# Shaping a nanobody against an Acinetobacter SH3 domain-containing protein

An arginine juts from a strand of the target, offering its positive charge to acidic side chains on the binder. Nearby lies an aromatic patch rich in tryptophan, edged by polar loops. The target is an SH3 domain-containing protein from Acinetobacter, possibly just one domain of it, and the binder is a 122-residue nanobody.

Target sequence: MKFKVIKKYESQYKKPIVVTCGTKIEIGLEDEQWKGWFFCKTHDNRGWIPKQVIDFKSDTEGLIIKDYTAKELDAKKGDLIEKIVELNEWIWGVNQSTLDKGWIPLDVLQKCIEDK

Starting nanobody: QVQLQESGGGLVQAGGSLRLSCAKSGRTLGLNTMGWFRQAPGKEREFVAAIDLPEPITNYADSVKGRFTILRDKGMNTAYLQMNSLEPEDTAVYYCAAAYELSSTESEYNFWGQGTQVTVSS

A model of the two together, with the target as the first chain:
Amino acid sequence: MKFKVIKKYESQYKKPIVVTCGTKIEIGLEDEQWKGWFFCKTHDNRGWIPKQVIDFKSDTEGLIIKDYTAKELDAKKGDLIEKIVELNEWIWGVNQSTLDKGWIPLDVLQKCIEDK
Amino acid sequence: QVQLQESGGGLVQAGGSLRLSCAKSGRTLGLNTMGWFRQAPGKEREFVAAIDLPEPITNYADSVKGRFTILRDKGMNTAYLQMNSLEPEDTAVYYCAAAYELSSTESEYNFWGQGTQVTVSS
């Protein structure tokens, strides 16, 4: 499924959190605007992680159950994005112009009709 | 496309208080810091205070410690600057800014508001 970028999205996020399955994390607050995103910490990084990759052991401790990175996807207006997965009003996708992968929020995207 | 909108500026007498607000619209996964800078007439823009919204963790310029407090709302989209014991030297345009890391360095801030005037009369 493809999306058209309707507003430029640019990220200068230099050190996105990267976690692998089995990583222990400290769990912080859930985002009030983007429900399902939790602010988490590891020994050497911190960032927003979707609840779908977290096994919650308590309100403050969890384990990562799927590899994840918070890397974001740069896109200019008119780019086509191929969706890989959609979580909590964001997609992890591929920019068809650059072949780069990352997270981009649905609010800068418009769904395409596949058979156009 | 993150947008920042300041409010709460104005005229106040020395010794008085003001609360500035900055609302952030749009969000990235890493843009977790909001800060305040100020520029007085004829001076360079200088750091005032910053907050790392999710923790939170705060940082203050020495010149405002004990008088100014930076706060967030529960929704983590708004930062406040509570300014107490205002002095004429606090007169400036106050700018809200957003960054990926907590910093007192202007060049680390990627998004900026338009600024709000604070005037402290003697």
């Amino acid at each position: 499924m493809k999306f058209k970028v309707i507003k430029k999205y640019e990220s200068q996020y230099k050190k996105p959190i990267v976690v692998t399955c089995g990583t222990k994390i400290e769990i912080g607050l859930e985002d009030e605007q983007w429900k399902g995103w939790f602010f988490c910490k590891t020994h050497d990084n911190r960032g927003w992680i979707p609840k779908q990759v977290i096994d919650f052991k308590s309100d403050t401790e969890g384990l990562i159950i799927k590899d994840y990175t918070a890397k974001e996807l740069d896109a200019k207006k008119g780019d086509l994005i191929e969706k890989i997965v959609e979580l909590n009003e964001w997609i992890w996708g591929v920019n068809q112009s650059t072949l780069d992968k990352g997270w981009i929020p649905l609010d800068v995207l418009q769904k395409c009709i596949e058979d156009k | 496309q993150v947008q920042l909108q300041e409010s709460g500026g104005g005229l106040v007498q020395a010794g008085g208080s003001l609360r500035l607000s900055c609302a952030k619209s749009g969000r990235t996964l890493g843009l977790n810091t909001m800060g305040w800078f100020r520029q007085a007439p004829g001076k360079e823009r200088e750091f005032v205070a910053a907050i790392d919204l999710p923790e939170p963790i705060t940082n203050y310029a020495d010149s405002v410690k004990g008088r100014f407090t930076i706060l967030r709302d529960k929704g983590m989209n708004t930062a406040y600057l509570q300014m107490n014991s205002l002095e004429p030297e606090d007169t400036a345009v106050y700018y809200c800014a957003a960054a990926y890391e907590l910093s007192s360095t202007e060049s680390e801030y990627n998004f900026w508001g338009q600024g709000t005037q604070v005037t402290v009369s003697s």

All structures and binding effects here come from computation, not from measurement. Residues are numbered sequentially along each chain, not by an antibody scheme. Each variant is built on the best design so far, called the template, and compared with it.

At the start, the binder's CDR2 residues D52 and E55 form salt bridges with that arginine, target R46. In CDR1, binder L29 rests on the aromatic patch, while Y100 in CDR3 lies along the target loop carrying Q12 and Y13.

## The aromatic patch and the basic strands

Here's the takeaway for L29I+G30S+P54E: predicted binding deteriorates sharply. In the template, binder L29 packs against target W37, A70, E72, W90 and W103, and its backbone hydrogen-bonds to E72. Binder G30 grazes target Y13 and E72, and P54 leans on target F39. The variant has no reliable placement on the target, so its contacts cannot tell us which change is responsible.

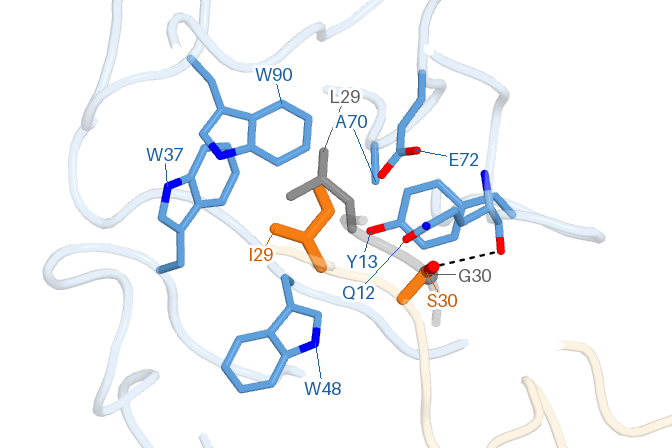
L29I and G30S near target Y13, W37, E72 and W90, with old side chains in gray, new ones in orange and target residues in blue. Throughout, dashed lines are the polar contacts of just the one model drawn; the description keeps to bonds found in a majority of the models.

Next, L29F+P54Y is examined. Modelled binding is greatly diminished, and the complex is again too uncertain to read. Both changes put aromatic rings where smaller hydrophobic residues already meet the target. That looks reasonable beside tryptophans and a phenylalanine, but a ring needs the right room and angle, and losing proline also loosens the CDR2 backbone.

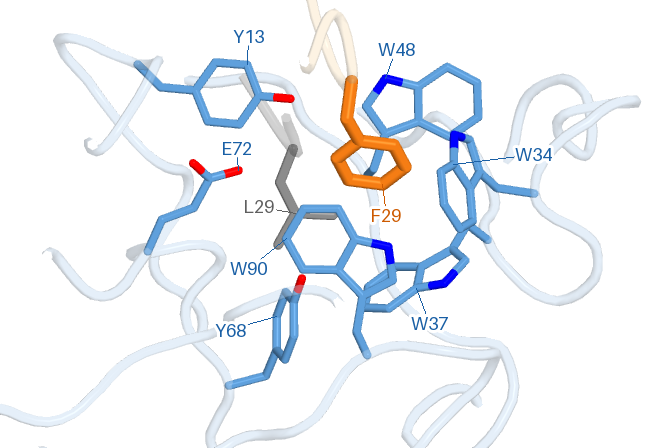
L29F among target W34, W37, W48 and W90.

The set L29F+P54V+E101D is predicted to underperform the template by a wide margin. Valine keeps position 54 small and hydrophobic, while aspartate shortens a CDR3 residue with no lasting target contact. These sound like mild changes, yet in company with F29 they yield no trustworthy pose.

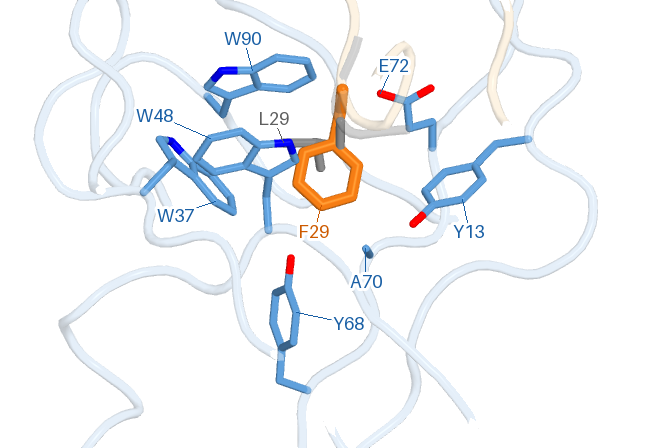
L29F laid onto the template's pose, with target W37, W48, E72 and W90.

For G30I+E55Y+E108D, the predicted verdict is a severely impaired binder. Tyrosine removes the charge that lets binder E55 pair with target K41 and R46, and isoleucine adds a branched side chain where glycine has none. Binder E108 has no regular partner to lose. Either of the first two changes could be costly, but no dependable pose emerges to separate them.

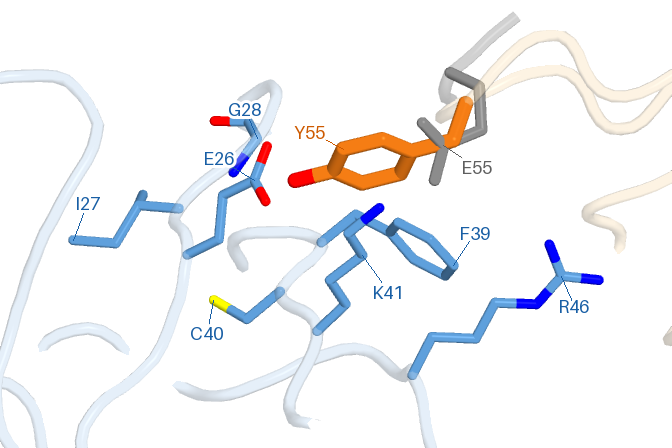
E55Y beside target F39, K41 and R46.

Computationally, the binder carrying L29F+P54V binds far less favorably than the template. This is the earlier triple variant without E101D, and its placement is just as uncertain. The pair is therefore enough to do the damage, although the shares of position 29 on the tryptophans and position 54 on target F39 remain unknown.

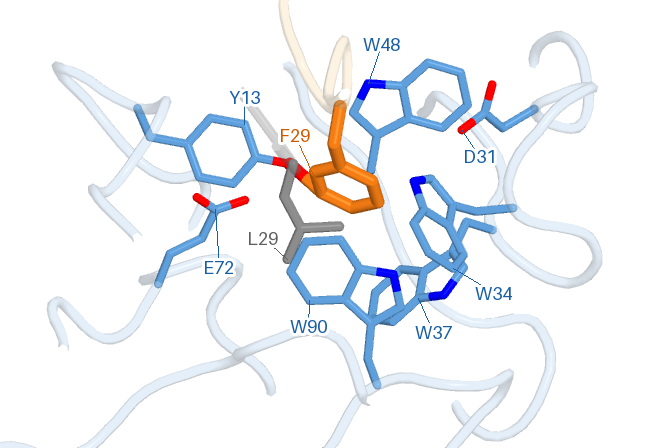
L29F near target Y13, W34, W37 and W90.

Note that G26R+L29W+Y100H is expected to strengthen the complex. The pose shifts. Binder W29 keeps target W37 and W90, leaves A70, E72 and W103, and picks up Y13, W34 and W48. It also hydrogen-bonds to target D31. An indole seems well suited here, since it combines a broad aromatic face with an NH donor.

Where binder G26 only brushed target W34, R26 packs against target Y9. Binder H100 preserves the tyrosine's packing and backbone hydrogen bond at target Q12, and trades Y13 for K14. Elsewhere, binder R27 reaches target Q33, and binder T28 and L31 settle against Q12. The hydrogen bonds from binder N32 to target W48 and from binder N110 to Q12 disappear, as does the contact of binder M76 with target L29. No single change can claim the gain, and all three enter the new template.

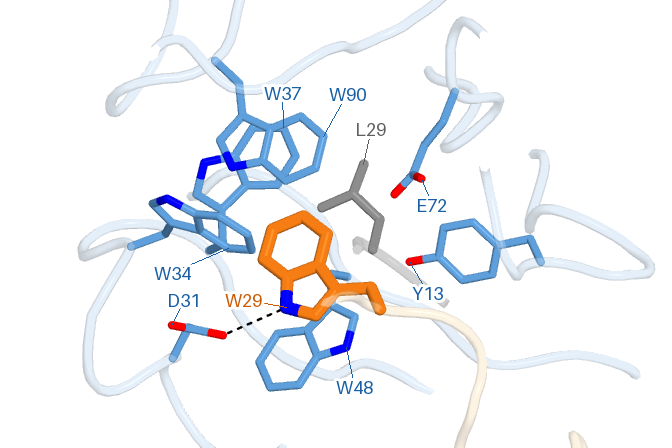
L29W surrounded by target Y13, D31, W34, W37, W48 and W90.

The takeaway for W29F+L31V+P54G is that computed binding falls steeply. Phenylalanine has less surface than tryptophan and cannot donate a hydrogen bond to target D31. Valine shortens the side chain resting on target Q12, and glycine removes the ring that meets target F39. Each trims a contacting residue, and together they leave no credible pose.

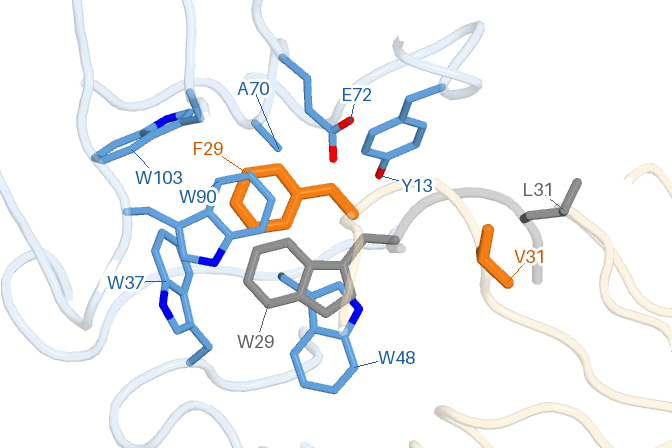
W29F and L31V with target Y13, W37, W48 and W90.

When W29F+H100Y is examined, predicted binding is much diminished, with no clear docking position. Tyrosine at 100 simply restores the starting residue beside target Q12, which casts suspicion on F29. Every variant carrying that phenylalanine has fared badly, though always alongside another change. Aromatic character alone may not be enough for this patch.

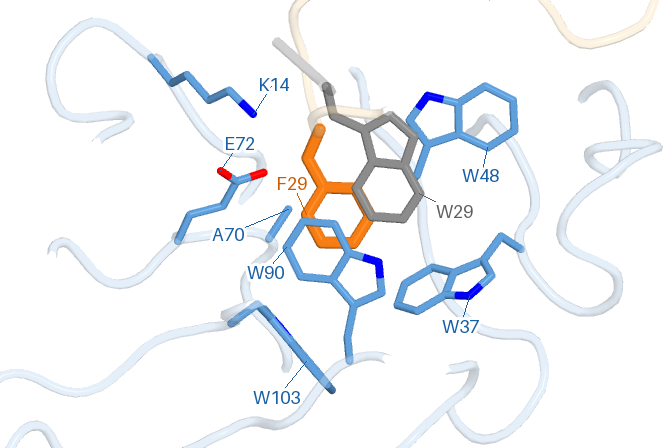
W29F near target W37, W48, W90 and W103.

## The loop around target Y9 and Q12

Against the template, R26K+T28A+E101Y is predicted to underperform heavily. Lysine keeps the charge of binder R26 but lacks its flat guanidinium group, a good partner for a ring such as target Y9. Alanine offers less to target Q12 than threonine does. Binder E101 forms a salt bridge with target R46 in this template, which tyrosine cannot do. The variant's pose is too doubtful to show which loss matters.

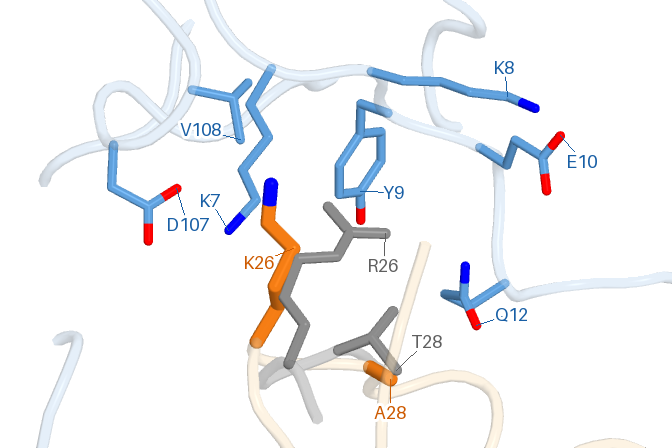
R26K and T28A near target Y9, Q12 and D107.

The modelled verdict on R26L+H100S is a weaker binder. Leucine gives up the packing on target Y9 and only skims target K7. Serine still meets target K14, but loses both the packing on Q12 and the hydrogen bond to its backbone. Histidine and tyrosine each provide those contacts, suggesting that position 100 needs a polar ring's reach, although the cost may be shared with position 26.

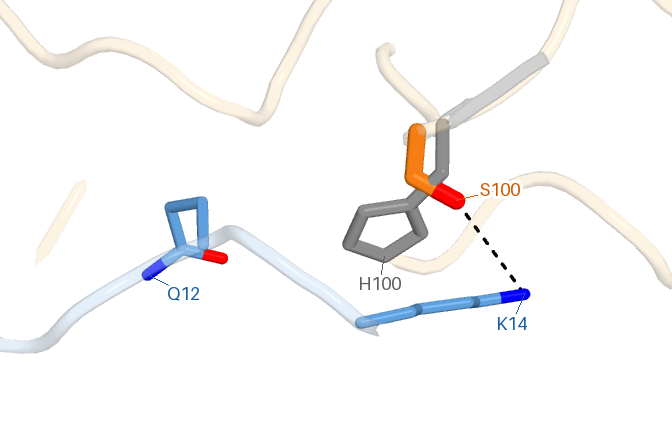
H100S beside target Q12 and K14.

In the calculations, the binder carrying R26E+G30L+E101W compares very unfavorably with the template. It reverses the charge next to target Y9, adds bulk where binder G30 grazes target Q12 and Y13, and removes the acid that pairs with target R46. Any of these could disturb binding, and no convincing pose is available to decide among them.

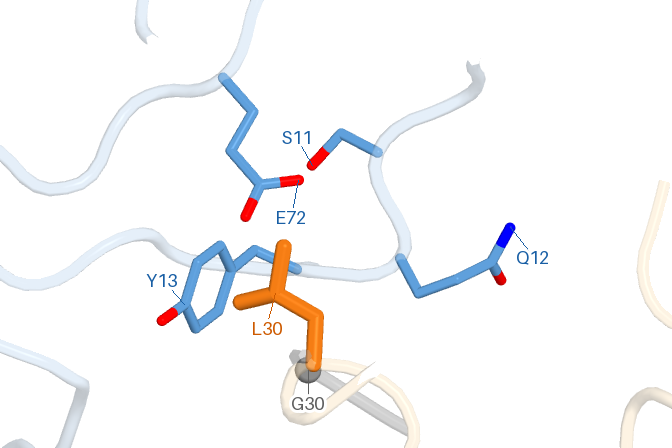
G30L laid onto the template's pose, with target S11, Q12, Y13 and E72.

## CDR1 across the center of the site

W29P is expected to weaken the complex greatly. Proline retains target W34 and W90 but loses Y13, W37, W48 and D31, including the hydrogen bond. The surrounding loop finds new partners: binder R26 leaves target Y9 for P105 and D107, and the backbone of binder R27 bonds to target W90. Binder T28 and L31 let go of target Q12. This lone change shows that position 29 matters, probably because its side chain anchors CDR1, though proline's backbone constraint may contribute.

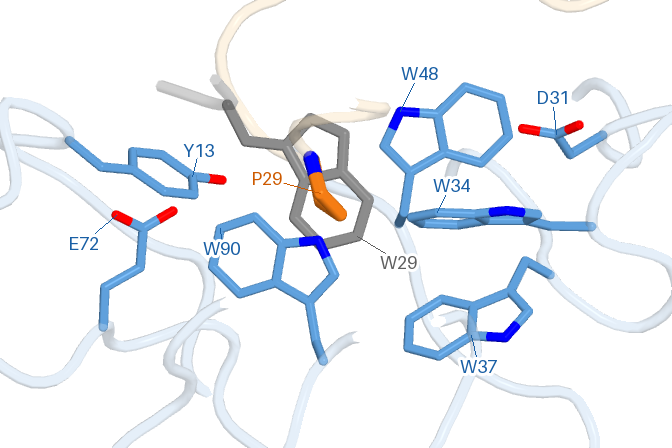
W29P facing target W34, W37, W48 and W90.

Here's the takeaway for G30S: modelled binding deteriorates badly. Locally the serine looks useful, turning glycine's faint touch into packing on target Q12 and Y13 and adding a hydrogen bond to the Q12 backbone. However, binder T28 loses Q12 and binder W29 loses Y13. Glycine may supply the space or backbone freedom that seats its neighbors, which would also fit the poor variants containing I30 or L30.

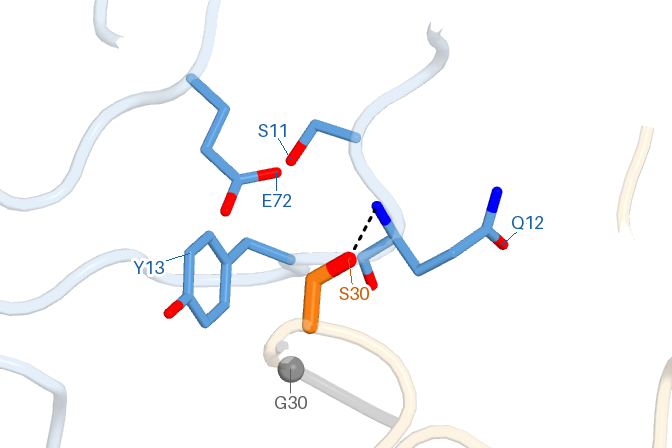
G30S against target S11, Q12 and Y13.

## The charged and polar rim

Now N32D is examined. Predicted binding is enhanced by it. The binder's asparagine hardly reaches target R46, whereas aspartate, nearly identical in shape, forms a salt bridge with it. Binder H100 also gains a further hydrogen bond to target Q12. The likely benefit is a complementary charge delivered without extra bulk, and D32 joins the template.

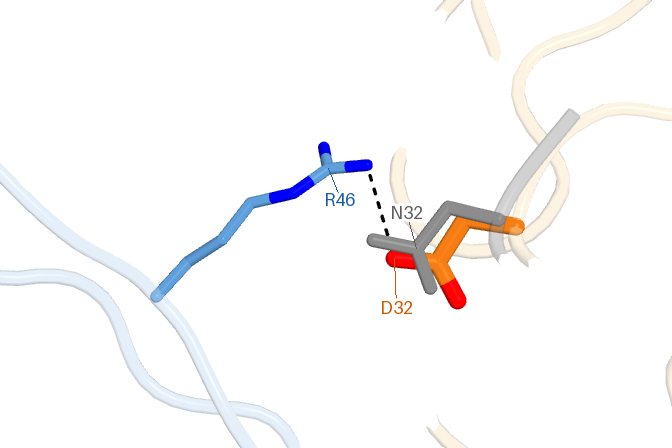
N32D next to target R46.

The pair T28I+P56L is predicted to outperform the template. In this template, binder T28 no longer holds a stable contact, while isoleucine packs against target Q12, plausibly along the nonpolar part of its side chain. Binder Q1 also comes to rest on target Y9. Position 56 in CDR2 has no consistent contact as either proline or leucine. The contacts point toward I28, but an indirect effect of L56 cannot be excluded, and both are carried forward.

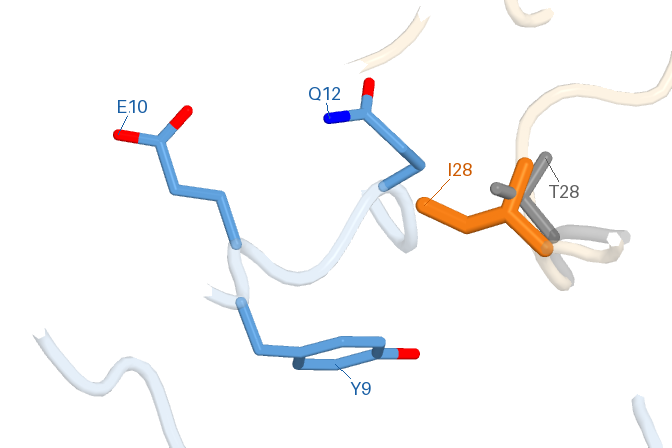
T28I near target Y9, E10 and Q12.

For R27N+D32T, the computed verdict is a strongly impaired binder. The salt bridge from binder R27 to target D31 becomes a hydrogen bond, as does the one from binder D32 to target R46. Asparagine keeps target W34 but loses Q33. Binder W29 also slips from target Y13, and binder M76 from target L29, a contact the template had regained. Neutral polar groups appear to be poor substitutes for charge at one or both positions.

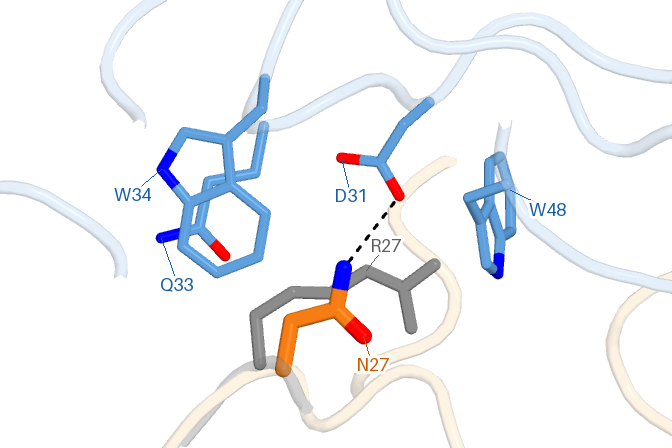
R27N with target D31, Q33 and W34.

Computationally, the binder carrying R26G binds far less favorably than the template. By now, binder R26 both packs on target Y9 and forms a salt bridge with target D107. Restoring the starting glycine removes both, and binder Q1 loses Y9 too. This isolates the arginine's value in the present template. Its combination of reach, flat surface and positive charge may also explain why variants with lysine, leucine or glutamate here fall short.

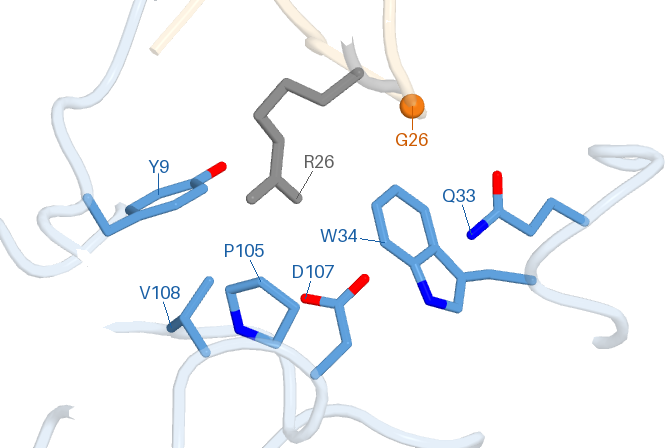
R26G near target Y9, P105 and D107.

## What this target wants

The best design overall is G26R+T28I+L29W+N32D+P56L+Y100H. It is predicted to bind far better than the starting nanobody, and its interface is modelled with confidence.

Final nanobody: QVQLQESGGGLVQAGGSLRLSCAKSRRIWGLDTMGWFRQAPGKEREFVAAIDLPELITNYADSVKGRFTILRDKGMNTAYLQMNSLEPEDTAVYYCAAAHELSSTESEYNFWGQGTQVTVSS

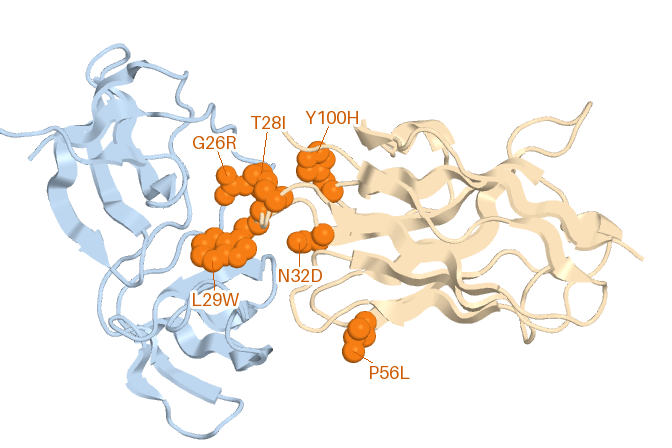
The final complex, with the target in pale blue, the binder in pale orange and side chains that differ from the start as orange spheres.

The predictions favor an interface carried mainly by CDR1. At its center, binder W29 spreads over target Y13, W34, W37, W48 and W90 and hydrogen-bonds to D31, with glycine beside it at position 30. Around that anchor, they favor matched charges: binder R26 for target D107 and the ring of Y9, binder R27 for target D31, and binder D32, D52 and E55 for target R46, with E55 also reaching K41.

Target Q12 is best served by hydrophobic packing from binder I28 and L31, together with a hydrogen-bonding ring such as H100. Binder P54 on target F39 is worth keeping, although its replacements are only ever tested with other changes.

The predictions argue against proline or phenylalanine at binder position 29, a side chain at 30, replacing the arginine at 26, and neutralizing the charged partners along the rim. They also caution against a change that gains contacts for itself while pulling its neighbors off the target.